User: A tyrosine on a helix, with leucines nearby, marks this site on a haloacid dehalogenase from Sneathia. How does the starting nanobody meet it?

Target: MSIKLIAFDLDGTIFSNTVSEKVKLAFSELEKRKIKILPITGRSLHSTLDILDMAGIKNNKELSVLTTGALVQDLNTKDIKNKNFLKSLDFLKLKKYENSNIHISVYTTKFLYYTTLSEELLNDAYALKDPLRLITDTDFEGDICRINFMGKEEHLNEFKKLYVDELSKDYYVVSNIPTSLEILSKKSSKANGLKFVMDYYGFTKDEVLAIGDGNNDVSMFNVVTNSVAMGNASEYVKKHAKYITSSIENDGFYVILKELEII

Starting nanobody: EVQLVESGGGLVQPGGSLRLSCAASGYTLSDYDHGWYRQAPGKGREFVAAIVYGDQTVYADSVKGRFTISRDNSKNTVYLQMNSLRAEDTAVYYCAANPYEERDGAYWGQGTQVTVSS

A model of the two together, with the target as the first chain:
């Protein structure tokens, strides 16, 4: 097995409030072996860098797939290598779905814009470390990476039943938490971000290992020969992966790298 | 360097009151949104309250009417007044700050323990 790149999700894969000592050790061993790492995440630049710092990753980083494939960015130079943004016209179209129970937010490369100041919005802002701006017009600073519909779980479940199929005709639509529905460009996805990076380095599907736990990770499993689902993943996610490893609480990231003799 | 230091936690009987303080340094308080989060044993971190631009406040449903977030810019301090405390309020309480401007990311304190027990 000649793995040259480890593509991995952050939340639920290497990070849950902290990064374990065994996961830190795994990254150290990958660096020694000159195996490249690729964070593939729904998170923005700043929160991604903080988690990598917790993992002890200072020098063994280059590219990341951010905001679920809306962009591929160099973590050292900050250069954007690939981008799949929405436009202000998409906001205008999507705003029509907003109602008293479901509010819209706009995630740009600079700010988290909102119509309604709510618990759901604040939880996201603090978790992702995104500065907040009230929407006053359609003239957003930065580029639109994604647009979210947010609300209480019961209202969001009703919203999804009514609109997900319709929205999916024009957009990539994913829900990773019960209170939020993410809308991205059809060209976004973890799969497309990973494909871009593989082409950039010239790596084949056999030279890449992909590890994740969420519904939005399944797309990248289909891009590589060696896909790994975390033990804490749903049965849906597990059935799309070649391997299943231990849960995050039992250091599944470290376990699979040892089991496959990559480290 | 941005730092947040929580204080005011402790042991209190049900129905009692506590006032938590979050002393901020390394930034101007009015340039950031502020929040309180809590984490009980075996549970994830949950939102408690926030104070944002223009002193607008948001509260979790479980604390509305009992807790009040405020700030004093002259003391560079954020407060959480907790009244009518219940056993369910037992947790480590964390202060957080999130900038209005694109610069650094959000910052968190180390937390202060609140225990509500008879």

Model: All structures and binding effects here are predicted by computation, not measured. Numbering runs sequentially along each chain, without an antibody scheme.

Target Tyr126 lies against binder Tyr37, Ala96 and Asn98. Binder Phe47, Ala50, Val52 and Val58 cover the patch around target Leu117 and Leu122, while the CDR3 loop reaches target Arg133. Each trial is compared with the baseline, the best design so far.

User: What comes of giving the binder isoleucine in place of Val58, proline in place of Arg103 and glycine in place of Asp104?

Model: The result is superior by the score and becomes the baseline. Arg103 only grazes target His46, whereas Pro103 nestles against His46, Lys110 and Pro131. Gly104 adds a hydrogen bond between its backbone and that of target Lys129. Ile58 keeps target Leu117 and Ser118 but loses Leu122. A better-seated CDR3 may explain the gain, though no single change can be credited.

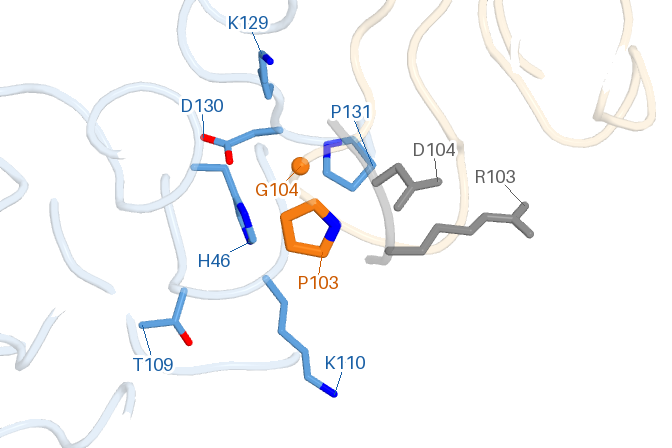
Proline in place of Arg103 and glycine in place of Asp104, with old side chains gray, new ones orange, and target residues, including His46, Lys110, Lys129 and Pro131, blue. The close-ups each come from a single predicted structure, whose polar contacts are dashed; the text counts only contacts that most of the models share.

User: And threonine in place of Gln56?

Model: The score is about level, so the baseline stands. Gln56 rests on target Leu117, which the shorter threonine hardly reaches, suggesting that this particular contact matters little.

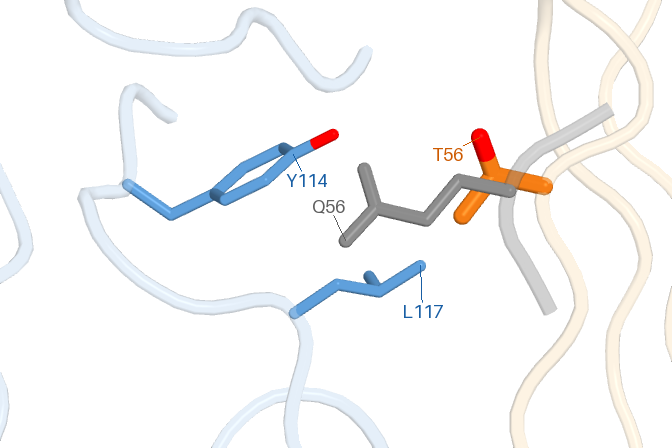
Threonine in place of Gln56, with target Tyr114 and Leu117.

User: What about tyrosine in place of Gly35 with tryptophan in place of Glu101?

Model: By the score this pair is superior, and both are carried forward. The pose shifts, and position 35 trades a backbone hydrogen bond to target Tyr126 for packing against Leu122. Trp101 merely brushes target Arg133, where glutamate forms a salt bridge. The backbones of binder Phe47 and Asp61 gain hydrogen bonds to target Asn123 and Glu119, respectively. Either change could be responsible.

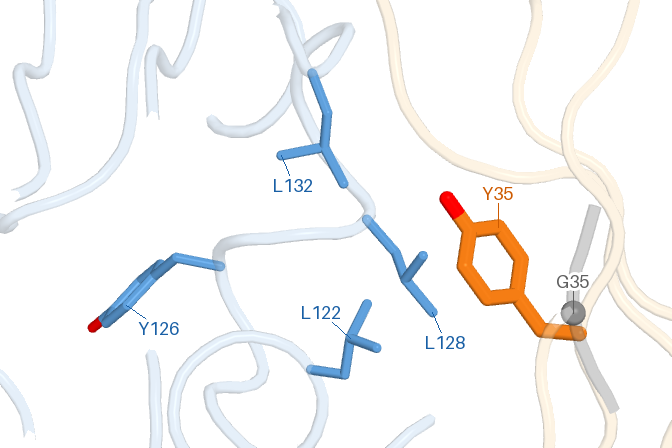
Tyrosine in place of Gly35, with target Leu122, Tyr126, Leu128 and Leu132.

User: Proline in place of Ile58, plus isoleucine in place of Pro99?

Model: That design is inferior by the score and is set aside. Pro58 keeps target Leu117 and adds Leu122, while neither residue at 99 makes a lasting contact. However, the pose moves: binder Tyr35 and Val52 lose their leucine contacts, and binder Tyr100 loses its backbone hydrogen bond to target Arg133. Those losses may outweigh the new packing.

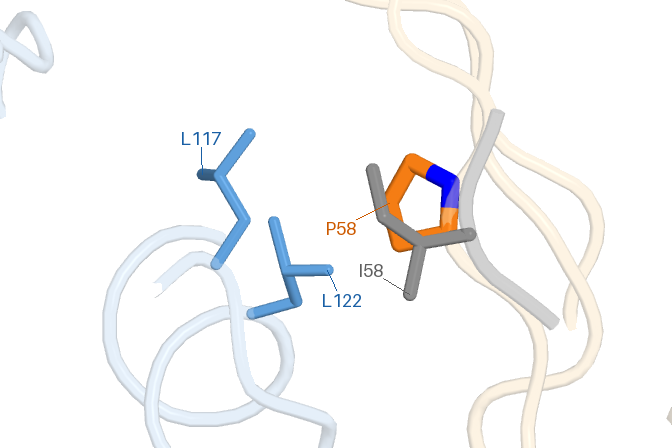
Proline in place of Ile58, with target Leu117 and Leu122.

User: How about arginine in place of Pro99 and asparagine in place of Gly104?

Model: Far inferior by the score, so neither is kept. Position 99 still has no stable partner, and 104 exchanges a faint touch on target Pro131 for one on Lys129. The nanobody adopts a different pose, which these sparse contacts do not explain.

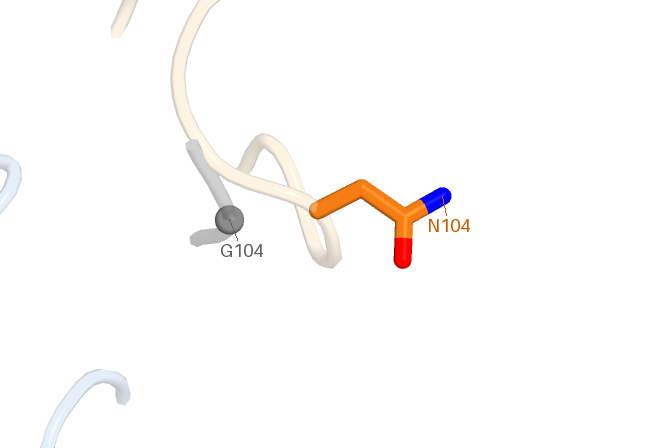
Asparagine in place of Gly104, with no target residue near enough to draw.

User: What does lysine in place of Ala50 do?

Model: It makes the design far inferior by the score, and alanine stays. Ala50 sits at the edge of target Leu122. With lysine, no reliable pose is predicted, perhaps because a long, charged side chain fits poorly beside this hydrophobic patch.

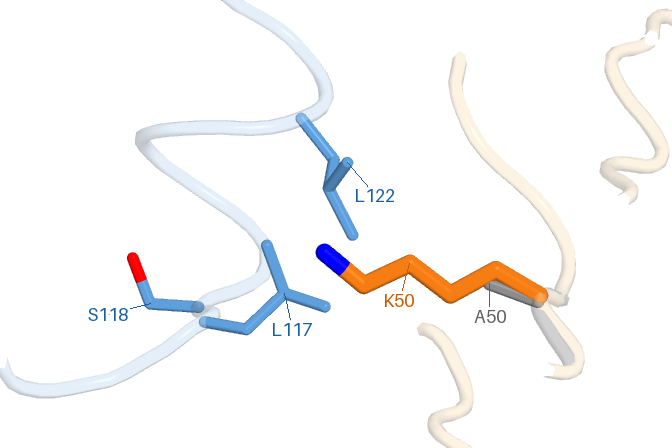
Lysine in place of Ala50, laid onto the earlier pose beside target Leu117, Ser118 and Leu122.

User: Suppose a trial combines isoleucine in place of Val52, serine in place of Asn98 and serine in place of Glu102?

Model: It roughly ties with the baseline, which stays. Ile52 covers target Leu117 as valine does. Ser98 gives up light contacts with target Asp130, Pro131 and Leu132, and position 102 skims target Arg133 instead of Pro131. With the packing preserved, little seems to be at stake.

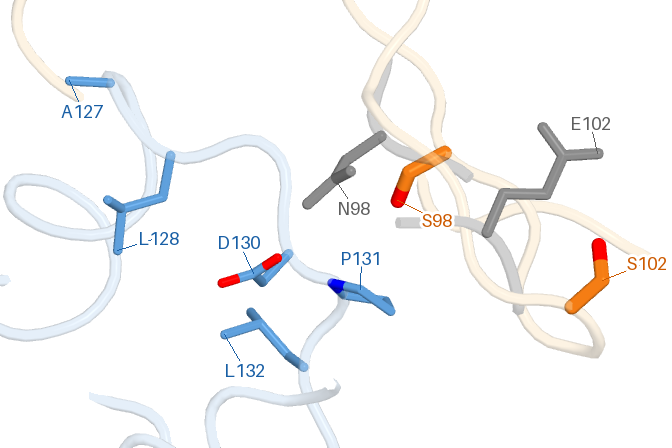
Serine in place of both Asn98 and Glu102, with target Asp130, Pro131 and Leu132.

User: And serine in place of Pro99?

Model: This change is superior by the score and joins the baseline. Ser99 lightly touches target Pro131, where proline has no steady contact, and binder Pro103 gains packing against target Lys110. Releasing proline's backbone constraint may let the loop settle better.

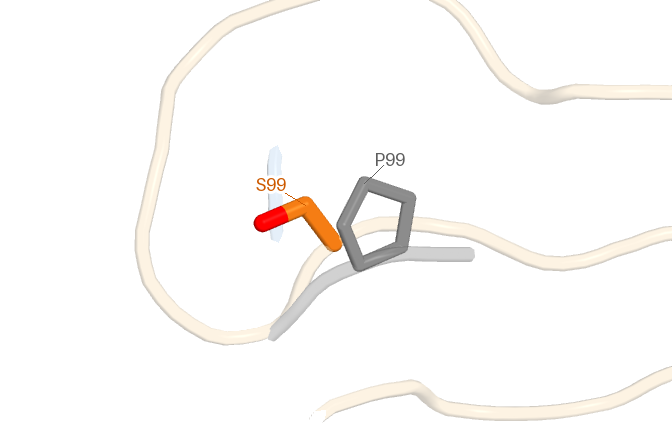
Serine in place of Pro99, with no target residue within drawing range.

User: Tryptophan in place of Ala106?

Model: The variant is inferior by the score and is dropped. Ala106 lies against target Leu128, and their backbones share a hydrogen bond. Tryptophan meets target Ala125 and Tyr126 instead, while binder Tyr35 and Tyr37 also lose Leu128. Its bulk seems to disturb more than its new contacts repay.

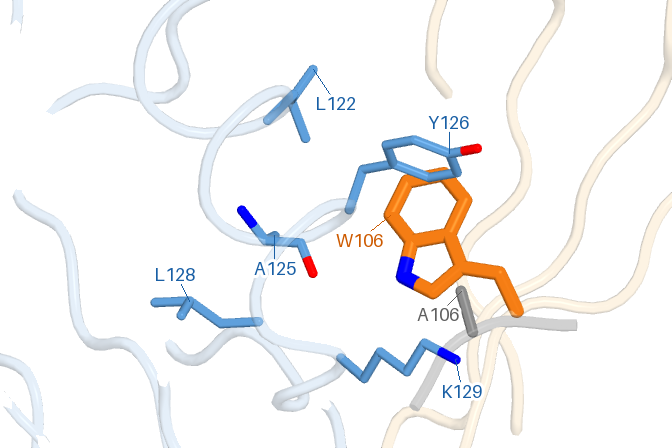
Tryptophan in place of Ala106, with target Ala125, Tyr126 and Leu128.

User: What happens with arginine in place of Tyr100?

Model: The score hardly moves, and tyrosine remains. Tyr100 leans on target Arg133 and hydrogen-bonds to it through the backbone; arginine only skims target Phe111, Pro131 and Arg133. The contacts do not explain why that loss is tolerated.

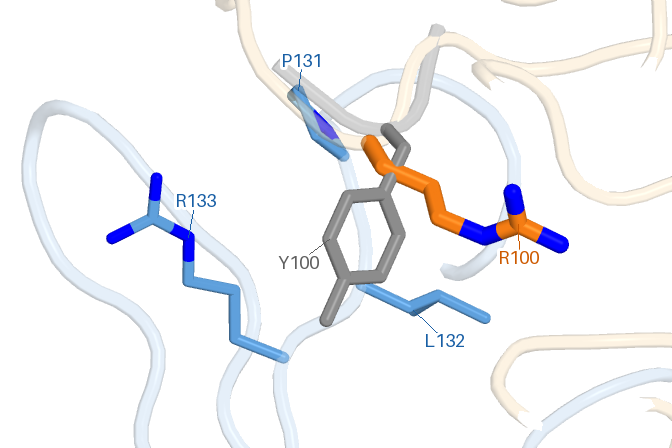
Arginine in place of Tyr100, with target Pro131, Leu132 and Arg133.

User: Asparagine in place of Asp33, together with isoleucine in place of Tyr35?

Model: They come out about even by the score, leaving the baseline as it is. Asn33 turns a marginal contact with target Leu132 into a hydrogen bond to its backbone. Tyr35 presses against target Leu122, Leu128 and Leu132, while Ile35 scarcely reaches Leu122. Gains and losses may cancel, or the tyrosine's packing may be worth little.

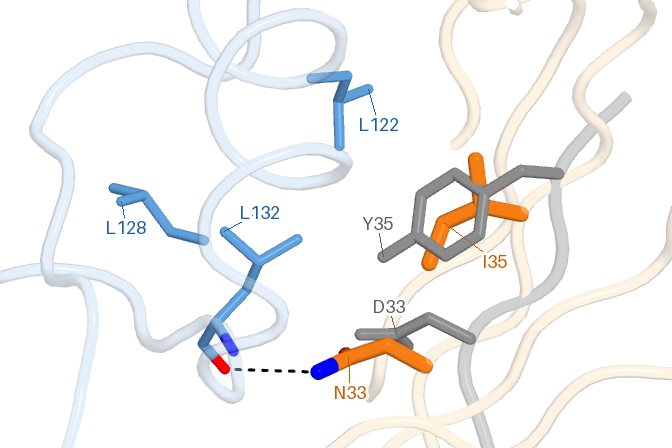
Isoleucine in place of Tyr35 and asparagine in place of Asp33, with target Leu122, Leu128 and Leu132.

User: How does proline in place of Gly104 fare?

Model: It is inferior by the score, so glycine is retained. Gly104 lightly touches the target from Leu128 to Pro131, whereas Pro104 lands on target Ala125 and Tyr126 in a shifted pose. Binder Tyr35 and Tyr37 lose target Leu128. The loop may need glycine's flexibility or its backbone NH, both of which proline lacks.

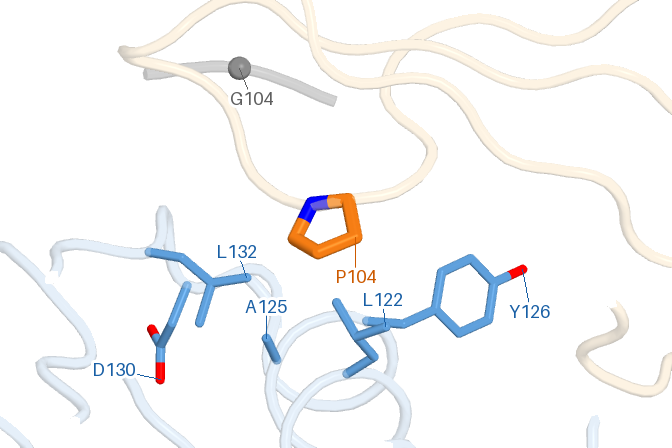
Proline in place of Gly104, with target Ala125, Tyr126 and Asp130.

User: And tryptophan in place of Val52?

Model: By the score it is far inferior, and valine stays. Tryptophan keeps target Leu117 and adds Tyr114, but binder Ile58 loses target Leu122. Since isoleucine is tolerated at 52, the large ring may be crowding its neighbours, though the contacts hardly account for so large a drop.

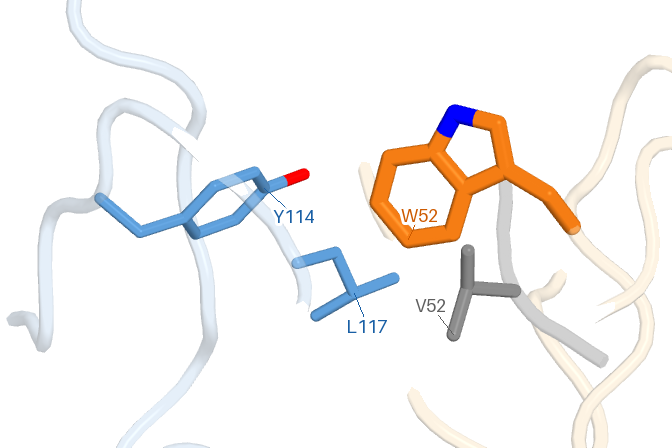
Tryptophan in place of Val52, with target Tyr114 and Leu117.

User: What about glycine in place of Tyr35, restoring the starting residue?

Model: The reversal is superior by the score and becomes the baseline. Tyrosine's packing against target Leu122, Leu128 and Leu132 gives way to a backbone hydrogen bond to Tyr126. As the pose shifts, binder Tyr37 meets target Tyr126 and hydrogen-bonds to Asn123, and binder Ala50 settles against target Leu122.

Glycine plausibly leaves room for the target's tyrosine. This hints that Trp101 drives the earlier paired gain, although that change is never tried alone.

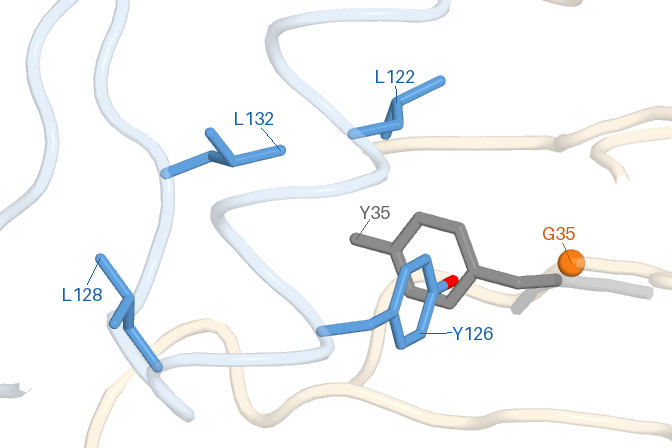
Glycine in place of Tyr35, with target Leu122, Tyr126, Leu128 and Leu132.

User: Aspartate in place of Asn98, with threonine in place of Ser99?

Model: This pair is far inferior by the score and is discarded. Asp98 still touches target Tyr126 but lacks asparagine's hydrogen bond to the Asp130 backbone, and Thr99 loses a light contact with target Pro131. The pose shifts, taking binder Gly35 and Tyr37 off target Tyr126. Aspartate's side chain cannot donate a hydrogen bond, which may matter in this pose, but threonine could also contribute.

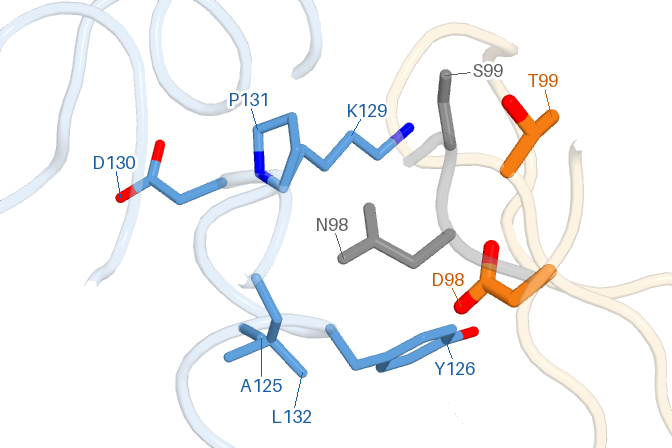
Aspartate in place of Asn98 and threonine in place of Ser99, with target Tyr126, Asp130 and Pro131.

User: And valine in place of Ile58, with serine in place of Tyr100?

Model: The outcome is far inferior by the score, so the baseline holds. Val58 keeps target Leu117 but loses Ser118. Ser100 preserves the backbone hydrogen bond to target Arg133 without the ring's packing, although binder Trp101 now rests there. Smaller side chains may leave both patches less well covered; their effects cannot be separated.

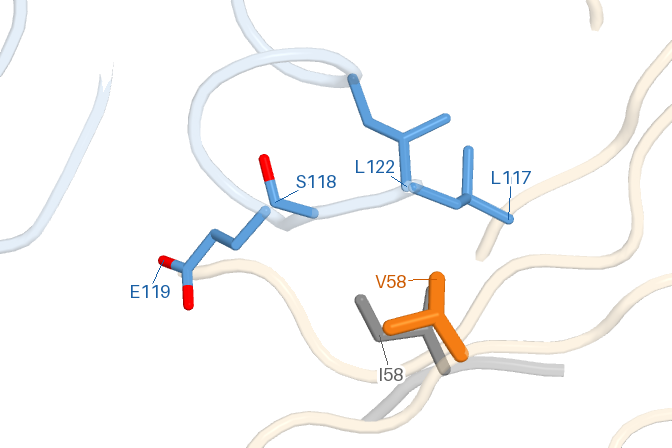
Valine in place of Ile58, with target Leu117, Ser118, Glu119 and Leu122.

User: Which design is best overall?

Model: The one that restores Gly35 and carries Ile58, Ser99, Trp101, Pro103 and Gly104. It is far superior to the start by the score, and its interface is predicted with confidence.

Its sequence: EVQLVESGGGLVQPGGSLRLSCAASGYTLSDYDHGWYRQAPGKGREFVAAIVYGDQTIYADSVKGRFTISRDNSKNTVYLQMNSLRAEDTAVYYCAANSYWEPGGAYWGQGTQVTVSS

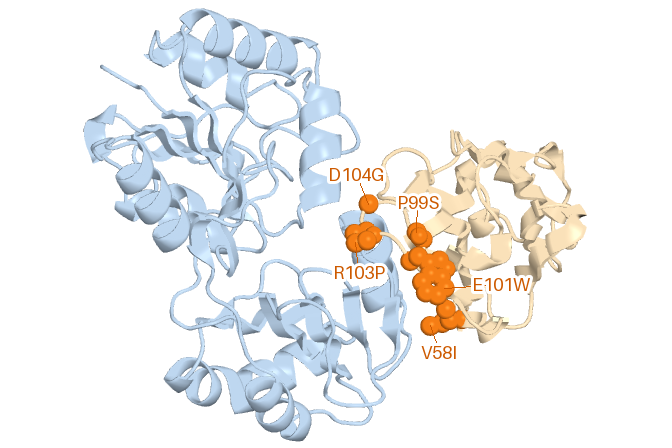
The whole final complex, with the target pale blue, the binder pale orange and side chains that differ from the start as orange spheres.

User: So what does this target want from a binder?

Model: The predictions favor a cradle for target Tyr126, made of binder Tyr37, Ala96, Asn98 and Trp108, with glycine at 35 leaving space. Over target Leu117 and Leu122, they favor a hydrophobic face: aromatic Phe47, small Ala50, and moderately sized branched side chains at 52 and 58.

In CDR3, they favor serine over proline at 99. The preferred loop also sets Tyr100 against target Arg133, Pro103 against target His46, Lys110 and Pro131, and Asn98 and Gly104 where they hydrogen-bond to the target backbone.

They disfavor lysine at binder position 50, tryptophan at 52 or 106, and proline at 104. Asp98 with Thr99, and Val58 with Ser100, are also disfavored, though only tested as pairs. Overall, predicted binding seems to benefit more from room for the target's tyrosine and a well-seated loop than from added bulk.